Side-chain substitutions in a minibinder against Moraxella NinB

The site on the NinB protein from Moraxella posed a problem of mixed chemistry. Its helices and loops presented aliphatic and sulfur-containing side chains among serines, asparagines and charged residues, so a binder had to cover nonpolar surface without stranding polar groups away from water.

Target sequence: MRRIDRQNQSFRLINADIAQNCFKAIQEAVADTLNTLHNVVVTIGIDDDKARSNAQNRLYWSWLHELESQTGQDDEWWHCYFKRLFLARIYARDDGEFAEMAQSIKRCKGVINDTLYENIAMSVIKNISTTKANTKQFAEYLTKIELWAVANGFKVTTPQELEWVR

Starting 86-residue minibinder: MIYEYDIKFIDSDGETLSYLITIKNDNPELAMIYALPKVVEKFYDKKGGEPVSDKDFENILNAFEKLMSDQSIKDFLNKFKEVLKQ

Predicted starting complex, target first:
């Protein structure tokens, strides 16, 4: 029996065009499962901040996977790269305690061994979490990554059904 | 939770130094990561902006290690000591 390899989709039904795309996706999924032992399941809910946060996280990781495919660098490397480049600065702007810590680490650059500095900085980056970002912070983070990708000639894709998380 | 780090060490010039750092954080590993650069900063300022040698950084790490009873935190500190051995 052939394995069905189909990712879950999510649509925010704010207009007729998106609703049409949702119906087309359901029809395609039903066609893919025809004459198999699998069935399509559709979940209908009302969006909220938790749903937006979950969708933002899924979009983010799909972008990291796309970058891995384009570059050969794994998605965890991109995760740390963007956290260091963008998220740490967003947190430092919005959290005074994080800002104070970040400034103390920044002053270590050129003060201690460069390898030691990088290890301290990376320890912070590994310990900060995207799940602590509110949906406004995460939206800003995604925008900065997208602008970076365009500027550097990389492609990250936002499916139409996920534009609302932006 | 409030973590208090009473960091005492003898620097490479033979001077005895003492720093008290207080960090409020729920994660003990993050609290130590926050405290470590603060001690480095205070030492750097005390020395008039001279770079902190690997030996003096190791003296600071050893002072932190003496305060720690948790093996996972000691293992974390050892990562920085491994860098010093390269």
């Amino acid at each position: 029996m052939r394995r069905i390899d189909r990712q879950n989709q999510s649509f925010r039904l704010i207009n007729a065009d998106i609703a049409q795309n949702c119906f087309k996706a359901i029809q395609e999924a039903v066609a893919d499962t025809l004459n198999t032992l699998h069935n399509v399941v559709v979940t209908i809910g009302i969006d909220d901040d938790k749903a937006r946060s979950n969708a933002q996280n899924r979009l983010y990781w799909s972008w990291l996977h796309e970058l891995e495919s384009q570059t050969g660098q794994d998605d965890e490397w991109w995760h740390c790269y963007f956290k260091r480049l963008f998220l740490a600065r967003i947190y430092a702007r919005d959290d005074g305690e994080f800002a104070e810590m970040a400034q103390s680490i920044k002053r270590c650059k050129g003060v201690i061994n460069d390898t030691l500095y990088e290890n301290i900085a990376m320890s912070v980056i590994k310990n900060i979490s995207t799940t602590k970002a509110n949906t406004k912070q995460f939206a800003e983070y995604l925008t900065k990554i997208e602008l970076w990708a365009v500027a550097n000639g990389f492609k990250v894709t936002t499916p139409q059904e996920l534009e609302w998380v932006r | 939770m409030i973590y208090e780090y009473d960091i005492k060490f003898i620097d490479s010039d033979g001077e005895t130094l003492s720093y008290l750092i207080t960090i409020k954080n729920d994660n003990p590993e993050l609290a130590m990561i926050y405290a470590l650069p603060k001690v480095v900063e205070k030492f750097y300022d005390k020395k008039g902006g001279e770079p902190v040698s690997d030996k003096d950084f190791e003296n600071i790490l050893n002072a932190f290690e003496k305060l720690m009873s948790d093996q996972s935190i000691k293992d974390f500190l050892n990562k920085f000591k491994e860098v010093l051995k390269q």

Every structure and every effect on binding described here came from computation rather than experiment. Each mutant was made from and compared with the baseline, the best design up to that point. All substitutions were in the binder.

1. Glu29Lys, in helix 1, ranked better and entered the baseline. Both side chains only grazed target Asn127, so direct contacts did not explain the gain. The charge reversal may have suited a site containing acidic residues.

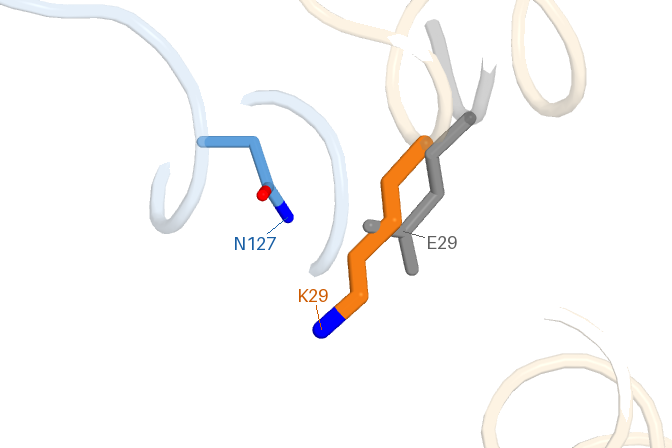
Glu29Lys beside target Asn127, with the old side chain in gray, the new one in orange and the target in blue. In every panel, a dashed line is a polar contact in that particular model; the discussion ignores those that don't recur across predictions.

2. Asn27Tyr and Val52Trp, in loops, combined with Ile33Met, in helix 1, ranked far worse and were dropped. In the baseline, binder Asn27 lay near target Asn127, Ile33 rested on target Ser123, and Val52 packed against target Val111 and shared a backbone hydrogen bond with it. The mutant could not be placed reliably on the target. Added bulk may have spoiled the fit, but no single substitution could be blamed.

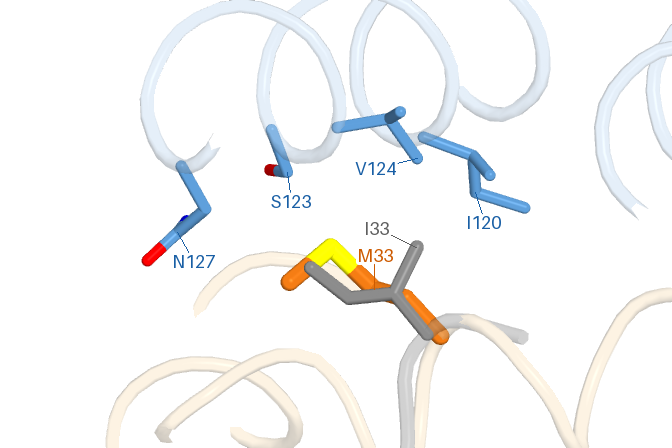
Ile33Met with target Ile120, Ser123, Val124 and Asn127.

3. Val40Leu, in helix 1, lowered predicted affinity, and valine was retained. Leucine kept the contact with target Cys108 and also reached Ile112. The extra contact did not pay, perhaps because the longer side chain fitted this space less comfortably.

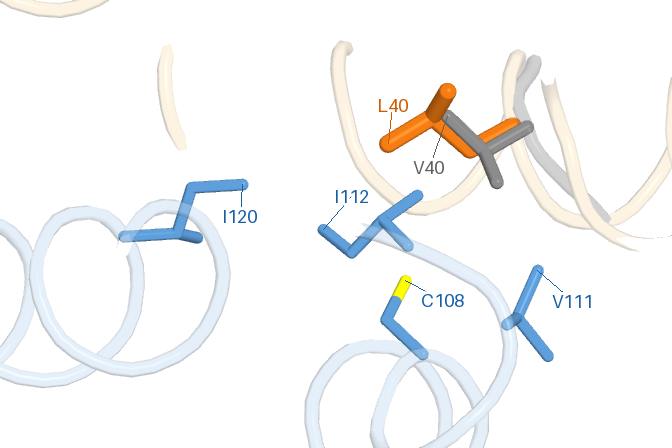
Val40Leu with target Cys108, Val111, Ile112 and Ile120.

4. Predicted affinity was higher with Phe76Leu, in helix 3, which was carried forward. Phenylalanine had packed against target Ser123, whereas leucine scarcely reached it, and binder Glu41 lost its packing against target Arg107. These losses offered no explanation for the improvement.

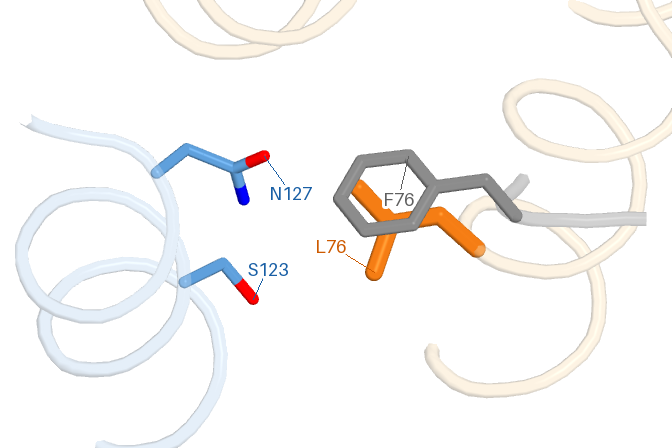
Phe76Leu with target Ser123 and Asn127.

5. Lys24His, in strand 2, left the ranking essentially unchanged and was not kept. Either residue made only marginal contact with target Glu97. Binder Tyr34 and Leu36 lost contact with target Val124 and Ile120, respectively, at no evident cost.

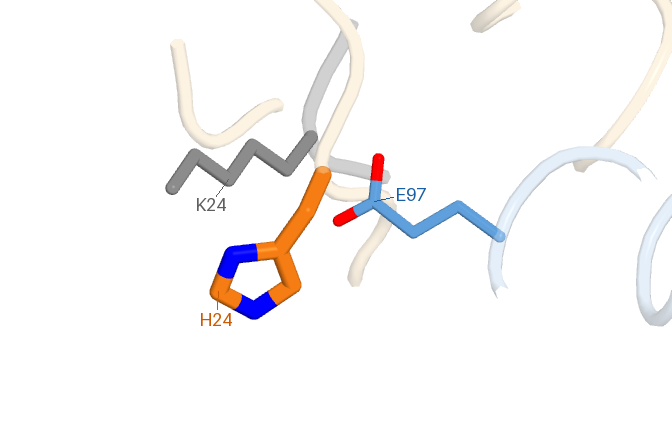
Lys24His beside target Glu97.

6. The helix 1 mutant Leu30Trp ranked far worse and was discarded. Leucine had nestled against target Val124, Asn127 and Ile128; tryptophan retained only Asn127. Binder Ile33, Tyr34 and Leu36 also lost packing against target Ser123, Val124 and Ile120, respectively, suggesting that the large indole pushed this part of the helix away.

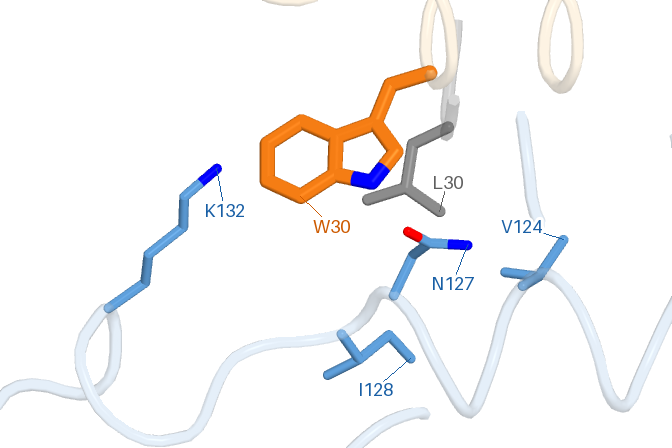
Leu30Trp with target Val124, Asn127, Ile128 and Lys132.

7. Leu30Arg gave much lower predicted affinity, so leucine stayed. Arginine exchanged leucine's packing for a hydrogen bond to the backbone of target Asn127. Binder Ile33 gained contacts, but Tyr34 shifted from target Val124 to Phe98, and binder Asp54 lost its hydrogen bond to target Asn113. Taken with the tryptophan result, this implied a preference for a compact aliphatic side chain.

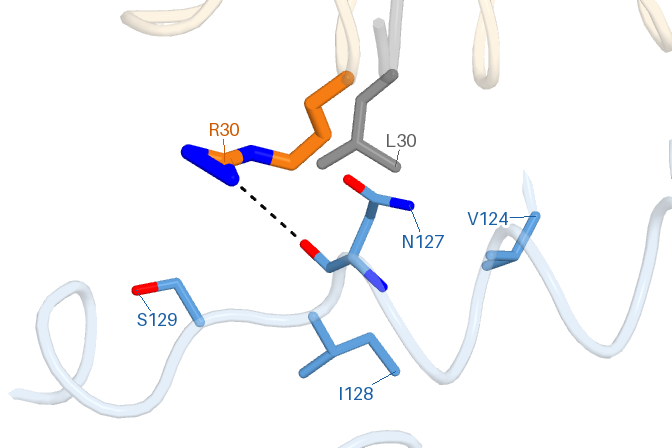
Leu30Arg with target Val124, Asn127, Ile128 and Ser129.

8. Pro37Leu, in helix 1, ranked better and joined the baseline. Leucine preserved the contacts with target Ser104 and Ile105 and extended to Cys108. Nearby packing rearranged, and binder Lys38 lost its salt bridge to target Glu100. Fuller nonpolar coverage may have outweighed that loss, as may restoring the helical backbone NH that proline lacks.

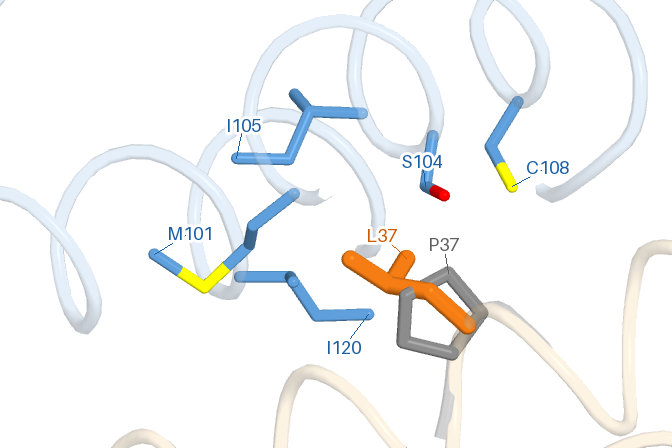
Pro37Leu with target Met101, Ser104, Ile105, Cys108 and Ile120.

9. Asn78Lys, in helix 3, made no appreciable difference to predicted affinity and was set aside. Neither residue engaged the target consistently, so the added charge had no apparent partner there.

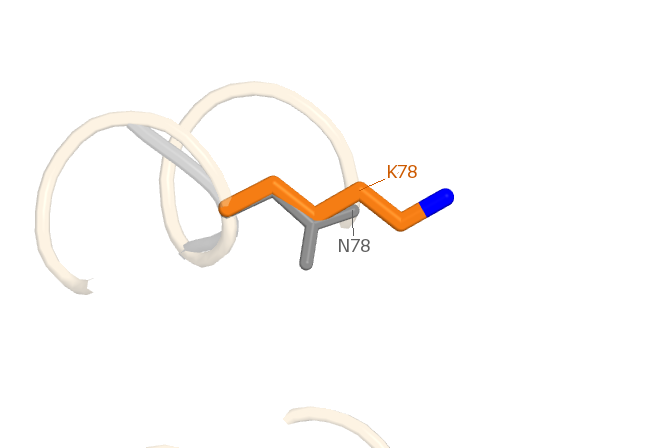
Asn78Lys, with no target residue near enough to be drawn.

10. With Tyr34Lys, in helix 1, the ranking held level and the baseline stood. Both side chains lay against target Glu100 and Met101, and a salt bridge replaced tyrosine's hydrogen bond to Glu100. Binder Leu30 also gained contact with target Met101. Lysine's methylene chain and charged tip apparently compensated for the lost ring and hydroxyl.

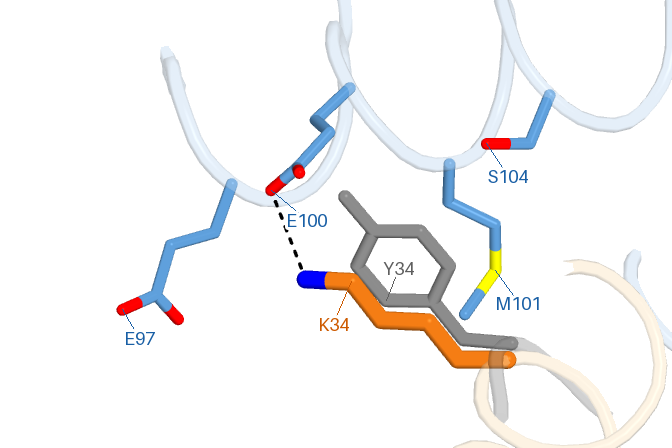
Tyr34Lys with target Glu97, Glu100, Met101 and Ser104.

11. Lys24Met ranked about the same as the baseline and was not adopted. Methionine, like lysine, merely brushed target Glu97, suggesting that a positive charge at this strand position contributed little.

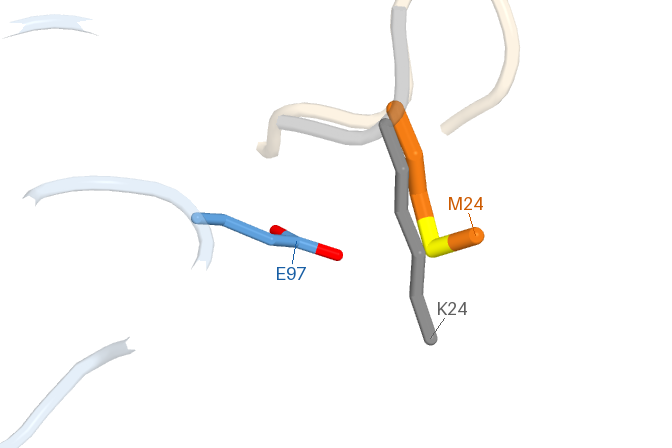
Lys24Met beside target Glu97.

12. Phe57Glu, in helix 2, left predicted affinity about the same, and phenylalanine remained. Glutamate still packed against target Ile112 and Leu116, and it added contact with Asn113, including a hydrogen bond to its backbone. Binder Val40 and Leu84 gained packing, while Val52 lost its packing against target Val111. The new interactions may have offset removal of the aromatic ring.

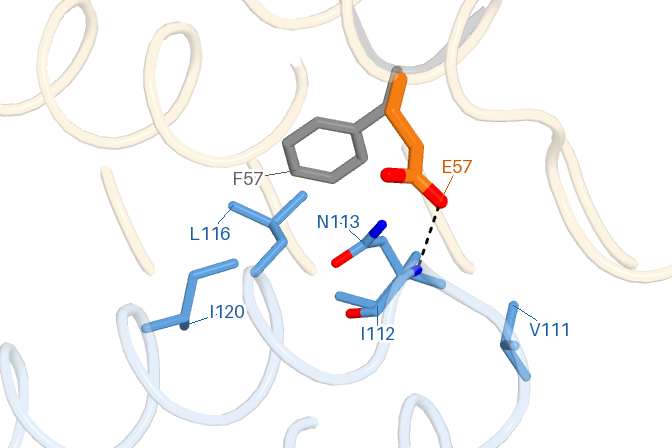
Phe57Glu with target Val111, Ile112, Asn113, Leu116 and Ile120.

13. Lys29Arg, in helix 1, was neutral in the ranking and was not retained. Lysine by now packed against target Asn127; arginine did likewise and added a hydrogen bond. That bond may have gained little over hydrogen bonding to water, and the charge was unchanged.

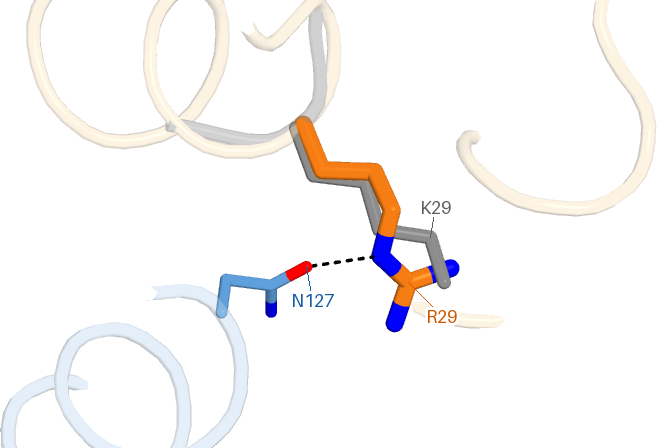
Lys29Arg beside target Asn127.

14. The loop substitution Pro51Val gave similar predicted affinity, leaving the baseline as it was. Both residues only skimmed target Gly110 and Val111, consistent with a peripheral position. Neighboring binder Val52 lost its packing against target Val111 without a clear penalty.

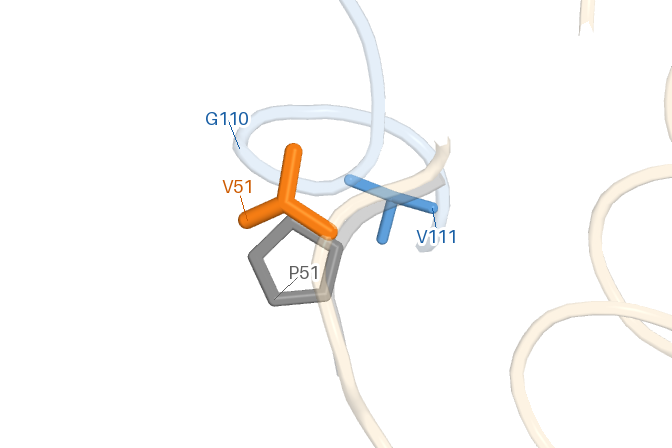
Pro51Val with target Gly110 and Val111.

15. Phe80Lys, in helix 3, ranked worse and was dropped. The ring had spanned target Leu116, Asn119, Ile120 and Ser123, whereas lysine made no lasting contact. Binder Val83 also lost its hold on target Thr115, Leu116 and Asn119, although binder Phe57 gained target Ile120. A flexible, charged side chain seemed unable to seat helix 3 on this partly nonpolar patch.

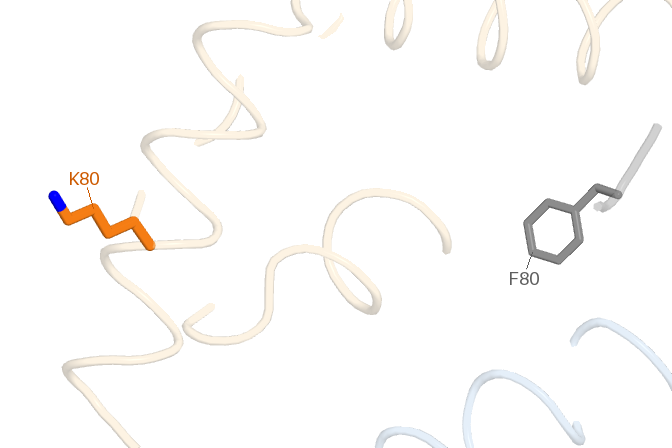
Phe80Lys, with the old binder laid onto the new pose and no target residue near enough to be drawn.

16. Predicted affinity hardly moved with Lys24Asn, and lysine was kept. Asparagine likewise sat at the fringe of target Glu97. With histidine and methionine also neutral, this position appeared tolerant of varied chemistry.

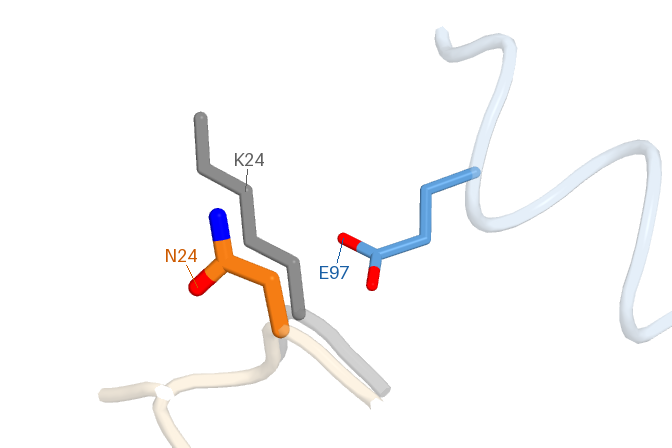
Lys24Asn beside target Glu97.

17. Tyr34His and Tyr44Asn, in helix 1, combined with Lys79Ala, in helix 3, ranked better and were all kept. Histidine maintained packing against target Glu100 and Met101 without tyrosine's hydrogen bond, asparagine preserved contact with target Val111, and binder position 79 had no persistent target contact before or after. Binder Leu30 gained packing against target Met101, as did binder Glu41 against target Arg107. Smaller side chains may have let helix 1 settle more closely, but their separate contributions were not resolved.

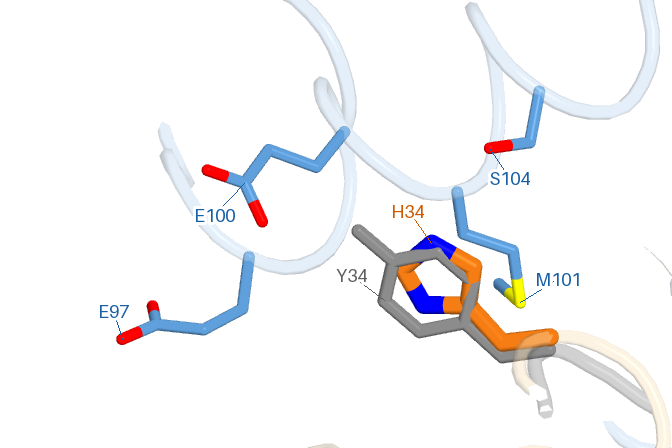
Tyr34His with target Glu97, Glu100, Met101 and Ser104.

Mutant 17 was the best design overall. It carried Glu29Lys, Tyr34His, Pro37Leu, Tyr44Asn, Phe76Leu and Lys79Ala, ranked far better than the starting design, and had a confidently predicted interface.

Final sequence: MIYEYDIKFIDSDGETLSYLITIKNDNPKLAMIHALLKVVEKFNDKKGGEPVSDKDFENILNAFEKLMSDQSIKDLLNAFKEVLKQ

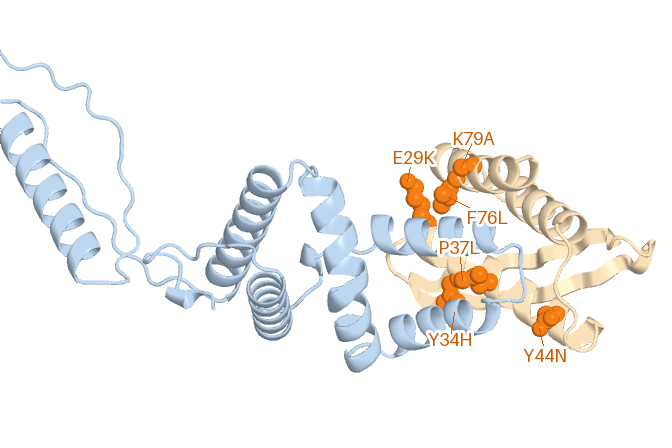
The final complex, with the target in pale blue, the binder in pale orange and side chains that differ from the start as orange spheres.

The predictions favored a binder whose helix 1 presented closely sized aliphatic side chains: Leu30 against target Met101, Val124 and Asn127, Ile33 against target Ser123 and Val124, Leu37 against target Ser104, Ile105 and Cys108, and Val40 against target Cys108. On helix 3, they favored nonpolar Phe80, which with Val83 covered the patch around target Leu116 and Asn119. Polar contacts bordered this core in the final model, although their worth was not tested separately. Binder Glu41 paired with target Ser104 and Arg107, Asp54 with target Asn113, Asn27 with the backbone of target Asn127, and the Val52 backbone with that of target Val111.

Elsewhere in the binder, the predictions preferred lysine or arginine to glutamate at position 29, leucine to phenylalanine at 76, and His34, Asn44 and Ala79 as a set. Positions 24, 51, 57 and 78 tolerated the alternatives tried. The changes to avoid, by predicted affinity, were a bulky or charged residue at 30, proline at 37, lengthening valine to leucine at 40, lysine at 80, and simultaneous enlargement of 27, 33 and 52.